Target, a 4-hydroxybenzoyl-CoA thioesterase of the thioesterase superfamily from Alphaproteobacteria (possibly a single domain): MPRHLHPIRVYYEDTDAGGIVYHSCYLNFAERARTEMVRDLGISQQSLLQEGTAFAVRRAVVDFLRPARLDDLLTVETELCSVGGASLDLAQTIRRNDDGTELVRIEVRLGYITLSGRPTRLPAAMRDLFGTWISERQ

Starting binder, an 83-residue minibinder: GSSPAYEIQVQLVKSPNLGTMVAVKAEDPDGIRIILIFDVAPDPSPEVLDEIFEEVRRELKKRGATEEDLAEFDRQAEELKRR

The site comprised the target's strand residues Val57 to Phe64 and Glu107, loop residue Leu65, and helical His23 and Leu27. The binder's third strand paired with it through backbone hydrogen bonds to Arg58, Ala60, Val62 and Phe64, while the binder's first helix supplied salt bridges. All structures and binding outcomes here were model predictions, and experiments might show otherwise. Every mutation was in the binder, made on the best design so far, called the working design.

## Trial 1: R33L and D39M

Binder Arg33 made a backbone hydrogen bond to target Phe64, and Asp39 made one to target Arg58 while packing against it. By the model's reckoning, the R33L/D39M variant bound more strongly than the start, and it became the working design. Both backbone bonds survived, Leu33 added packing against target His23 and Phe64, and binder Arg63 gained a salt bridge to target Glu107. Covering those rings with leucine may have helped, although neither mutation was tested alone.

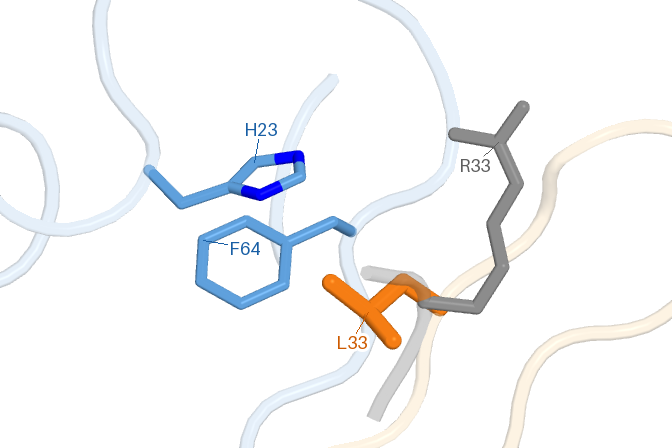
R33L beside target His23 and Phe64, with the old side chain gray, the new one orange and target residues blue. Throughout, dashed lines are the polar contacts of just the one model drawn; some don't hold up in repeat predictions, and the text doesn't count them.

## Trial 2: G31K and I32L

Binder Gly31 grazed target Phe64, and Ile32 grazed Phe64 and Leu65. The binder bearing G31K and I32L was predicted to bind less well than the working design. The pose shifted: Leu32 took over Leu33's contacts with target His23 and Phe64, and Ile34 bonded to the backbone of target Val62. The strand appeared to have slipped by one residue into a less favorable pairing.

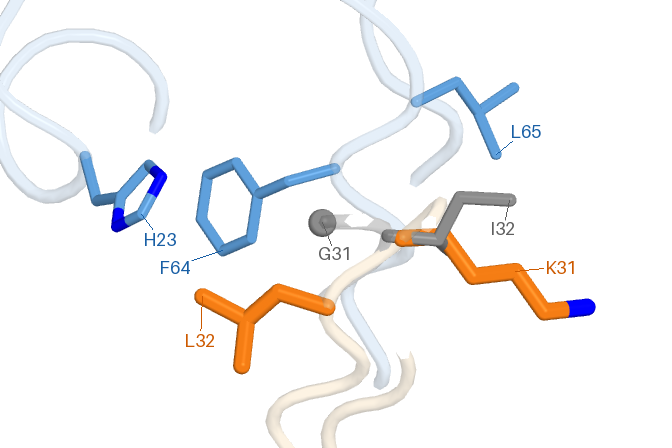
I32L and G31K with target His23, Phe64 and Leu65.

## Trial 3: L33A and M39N

Binder Leu33 lay against target His23 and Phe64, and Met39 against target Arg58. Together, L33A and M39N left predicted binding about where it was, and neither was kept. Ala33 still touched Phe64 but not His23, while Asn39 added a hydrogen bond to Arg58. A loss and a gain may have cancelled, or both may have mattered little.

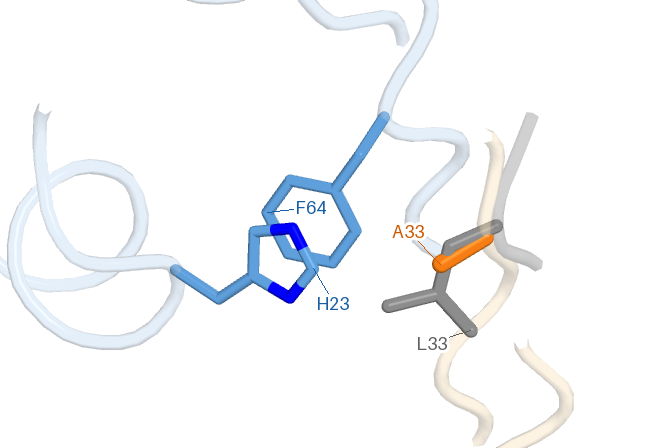
L33A with target His23 and Phe64.

## Trial 4: I34L and I37V

Binder Ile34 brushed target Val62 and Asp63, and Ile37 paired with the backbone of target Ala60. With I34L and I37V, modelled binding dropped. Val37 kept the backbone bond and Leu34 remained peripheral, but binder Arg63 lost its bridge to target Glu107. Valine, one carbon shorter, may have filled its space less well, though the contacts did not establish this.

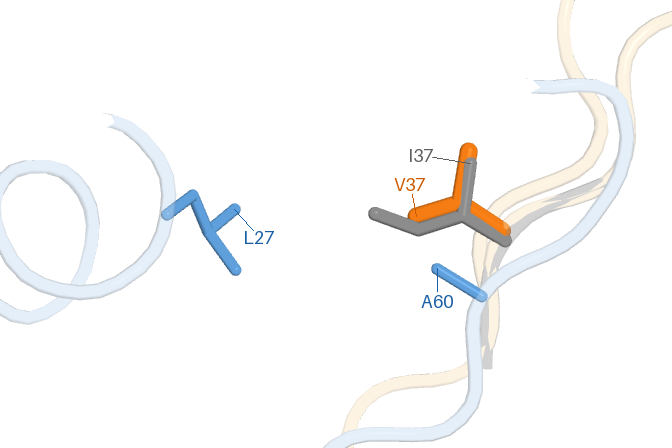
I37V with target Leu27 and Ala60.

## Trial 5: L33M and I34L

Binder Leu33 covered target His23 and Phe64, beside the lightly engaged Ile34. Set against the working design, the L33M/I34L variant was a roughly equivalent binder in the prediction and was not adopted. Flexible, nonpolar Met33 reproduced leucine's contacts. I34L and the loss of the bridge to target Glu107 both recurred without evident cost, pointing toward I37V as the liability in trial 4.

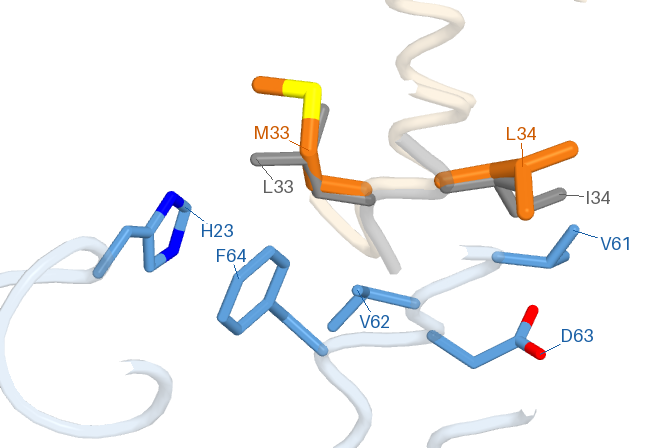
L33M and I34L with target His23 and Val61 to Phe64.

## Trial 6: F38L and E55M

Binder Phe38 and Glu55 both packed against target Arg59, with Glu55 also forming a salt bridge. The model judged the F38L/E55M variant a far weaker binder. Leu38 only skimmed target Arg58, and Met55 had no lasting target contact. Arginine can rest on an aromatic ring while pairing with a carboxylate, and removing both partners probably explained the fall.

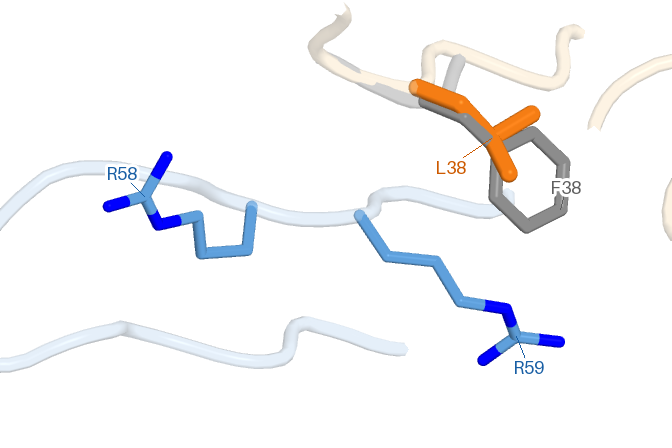
F38L with target Arg58 and Arg59.

## Trial 7: G31P, I32L, I35A and E59D

Binder Gly31 and Ile32 lay at the interface's margin, Ile35 paired with target Val62 and packed on Phe64, and Glu59 bridged to target Arg59. The binder bearing these four mutations was expected to bind far worse. It could not be placed reliably on the target. Proline's constrained backbone, alanine's lost bulk and aspartate's shorter reach were all possible causes.

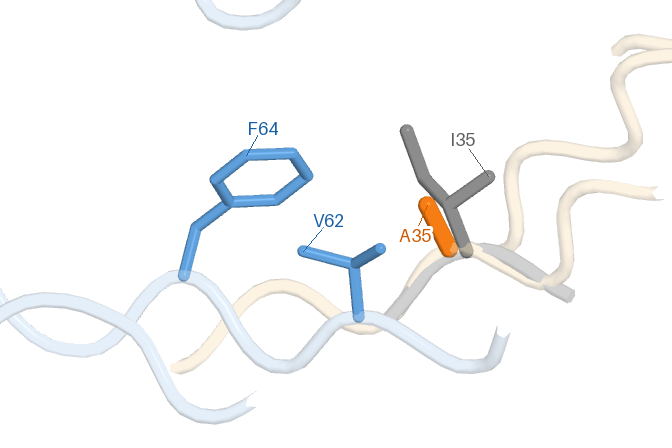
I35A with target Val62 and Phe64.

## Trial 8: P29K and L33M

Binder Pro29 sat in a loop without steady target contact, while Leu33 touched target His23 and Phe64. P29K with L33M greatly weakened predicted binding. Lys29 made no steady contact either, and Met33 kept its backbone bond but packed only on His23. Since L33M had been tolerated in trial 5, suspicion fell on the loss of proline, which may have stiffened the loop leading into the binding strand.

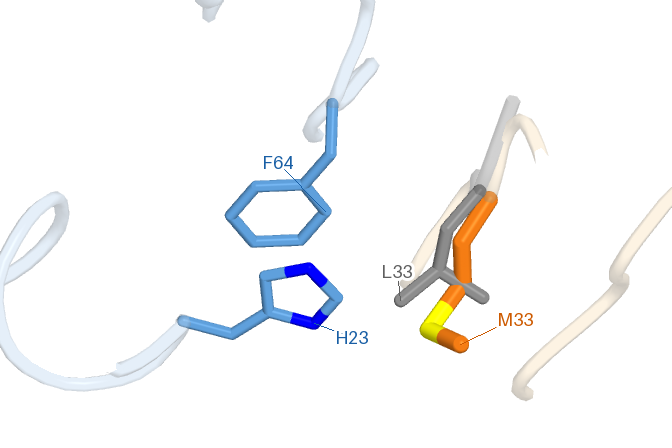
L33M with target His23 and Phe64.

## Trial 9: L33E and E54A

Binder Leu33 offered a nonpolar surface to target His23 and Phe64, whereas helical Glu54 had no regular target partner. With L33E and E54A, binding fell steeply in the model. Glu33 hydrogen-bonded to His23 but no longer packed on Phe64. The new bond may not have repaid the cost of stripping water from a carboxylate, although E54A could also have contributed.

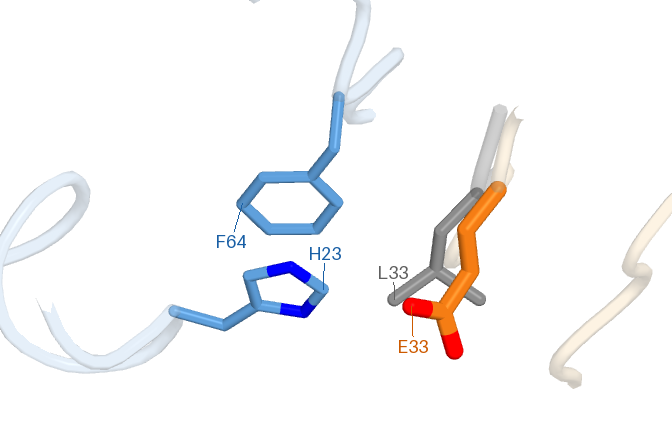
L33E with target His23 and Phe64.

## Trial 10: I35T and R63Y

Binder Ile35 packed against target Phe64, and binder Arg63 formed salt bridges with target Asp63 and Glu107. Compared with the working design, the I35T/R63Y variant was a much weaker predicted binder. No dependable pose emerged. Threonine made a hydrophobic contact position smaller and more polar, and tyrosine removed a positive charge facing acidic residues. Either could have been responsible.

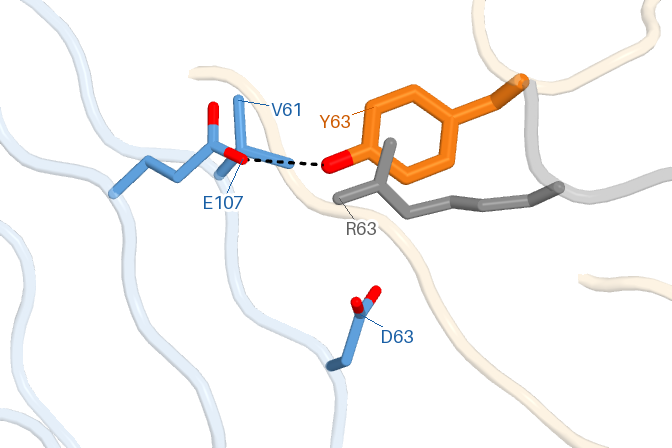
R63Y with target Val61, Asp63 and Glu107.

## Trial 11: I32D, L33T, I34F and E59Q

Binder Ile32, Leu33 and Ile34 ran along the target's Val62 to Leu65 stretch, and binder Glu59 bridged to target Arg59. By the model's estimate, this variant bound far more weakly. Thr33 and Phe34 largely preserved the old contacts, but Asp32 and Gln59 had no steady partner, and binder Glu55 also let go of Arg59. Leaving that arginine without its acidic partners was one plausible cause.

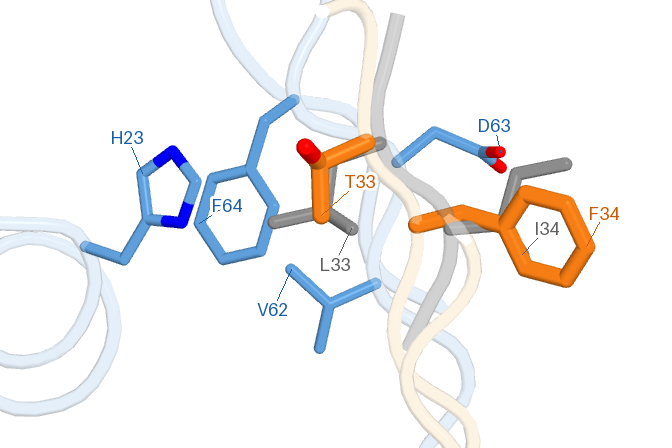
L33T and I34F with target His23, Val62, Asp63 and Phe64.

## Trial 12: L36F and F38I

Binder Leu36 rested on target Val61, and Phe38 on target Arg59. The binder carrying L36F and F38I was predicted to hold the target far less well. Phe36 still met Val61, but Ile38 scarcely reached target Arg58 and Arg59. As in trial 6, an aliphatic side chain failed to replace the ring's packing, though crowding by Phe36 remained possible.

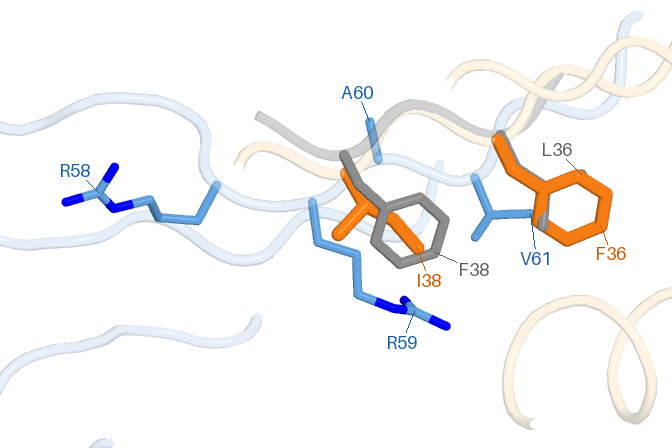
L36F and F38I with target Arg58 to Val61.

## Trial 13: I32L and E59F

Binder Ile32 lightly touched target Phe64 and Leu65, and binder Glu59 paired with target Arg59 near the like-charged Glu107. The computed effect of I32L with E59F was to weaken binding. Phe59 traded the salt bridge for packing on target Arg59 and Val61, and the strand slipped as in trial 2. The shared I32L was the likely source of the slip.

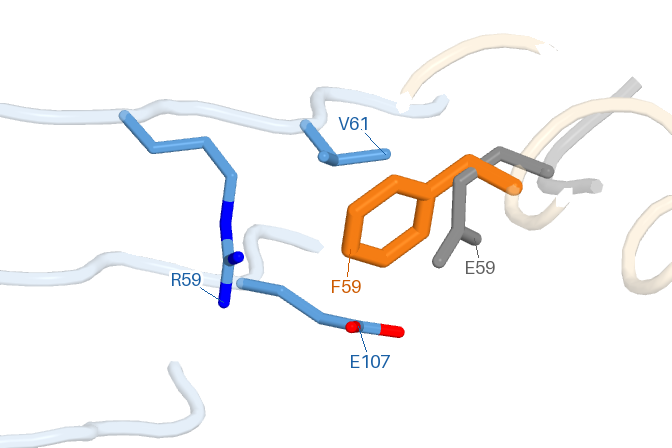
E59F with target Arg59, Val61 and Glu107.

## Trial 14: I35L and L36I

Binder Ile35 paired with target Val62 and packed on Phe64, while Leu36 met target Val61. With I35L and L36I, predicted binding rose, and this became the working design. Both positions kept their partners, and binder Glu59 gained packing on Val61. These isomer swaps conserved size and hydrophobicity, so a subtly better fit was plausible, but the contacts revealed little more.

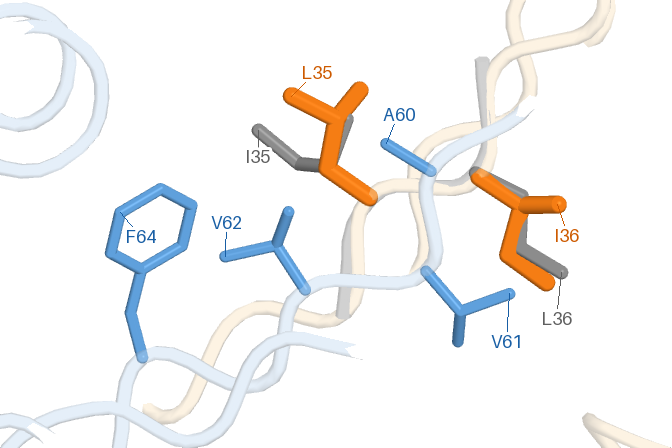
I35L and L36I with target Ala60, Val61, Val62 and Phe64.

## Trial 15: N17K, A23V, I34T and M39N

Binder Asn17 and Ala23 had no steady target contacts, Ile34 brushed target Val62 and Asp63, and Met39 lay against target Arg58. Set against the working design, this variant was a stronger binder in the model, and all four mutations were carried forward. Thr34 hydrogen-bonded to Asp63, and Asn39 added a hydrogen bond to Arg58. Small polar groups seemed to suit these charged neighbors, though indirect help from Lys17 or Val23 could not be excluded.

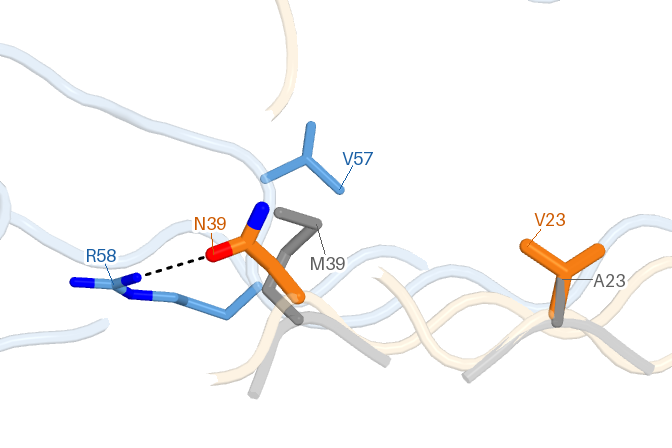
M39N and A23V, shown with target Val57 and Arg58.

## Trial 16: L33I, I36V, I37Y and R63T

Binder Leu33 contacted target His23 and Phe64, Ile36 met Val61, Ile37 paired with Ala60, and binder Arg63 bridged to target Asp63. The model rated this variant a far weaker binder. The pose moved, Ile33 lost His23, Thr63 had no stable contact, and Asn39 stopped packing on target Arg58. Bulky Tyr37, now against Ala60, may have displaced the strand, and the missing salt bridge may have added to the cost.

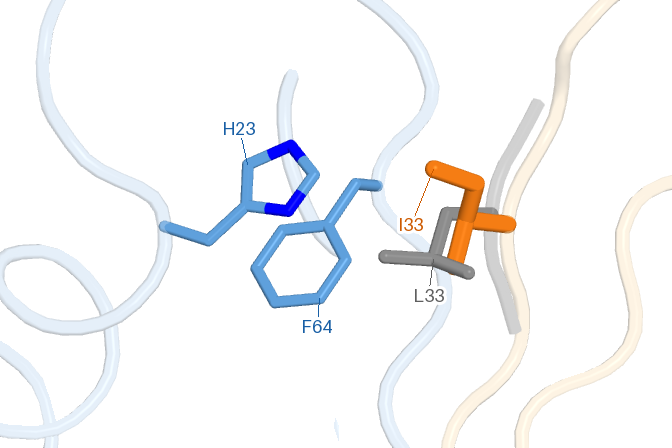
L33I with target His23 and Phe64.

## Trial 17: I32L and I52A

Binder Ile32 now packed on target Leu65, while helical Ile52 had no steady target contact. The binder bearing I32L and I52A was predicted to bind less well. Leu32 kept Leu65, and Asn39 even gained a hydrogen bond to the backbone of target Val57, so the contacts did not explain the decline. Leucine's lower strand preference or poorer packing within the binder might have been involved.

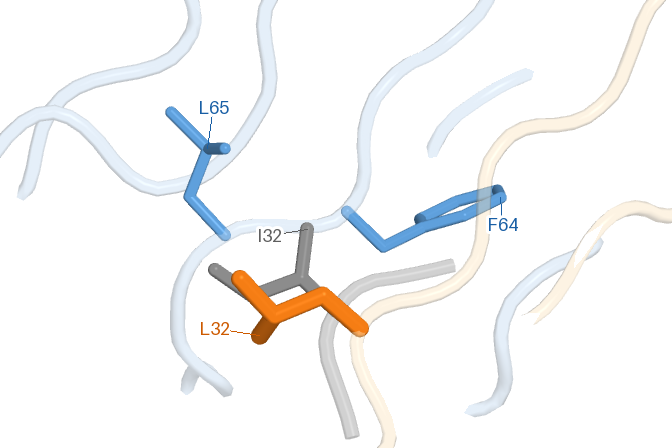
I32L with target Phe64 and Leu65.

## What the predictions favored

The best design came from trial 15. It carried N17K, A23V, R33L, I34T, I35L, L36I and D39N, and was predicted to bind far better than the start, with a confidently modelled interface.

Final binder: GSSPAYEIQVQLVKSPKLGTMVVVKAEDPDGILTLIIFNVAPDPSPEVLDEIFEEVRRELKKRGATEEDLAEFDRQAEELKRR

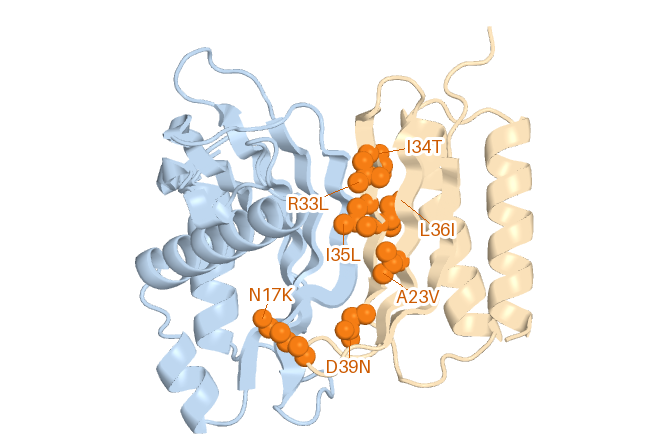
The final complex, with the target pale blue, the binder pale orange and side chains differing from the start as orange spheres.

The predictions favored a strand whose residues 33, 35, 37 and 39 paired with the backbone of target Phe64, Val62, Ala60 and Arg58. Nonpolar side chains suited most of it: binder Ile32 against target Leu65, Leu33 against His23 and Phe64, Leu35 against Phe64, Ile36 against Val61, and Ile37 opposite Ala60. Position 33 also accepted alanine or methionine in some combinations.

The target's charged residues were best served by complementary partners. Target Arg59 had binder Phe38, Glu55 and Glu59 around it, target Asp63 had Thr34 and Arg63, and target Arg58 had Asn39.

The predictions argued against leucine at binder position 32, acidic or smaller polar replacements at 33, shrinking 35, resizing 37, losing the ring at 38, removing the helix's salt bridges, and replacing Pro29. Because mutations always came in groups, each of these preferences remained an inference.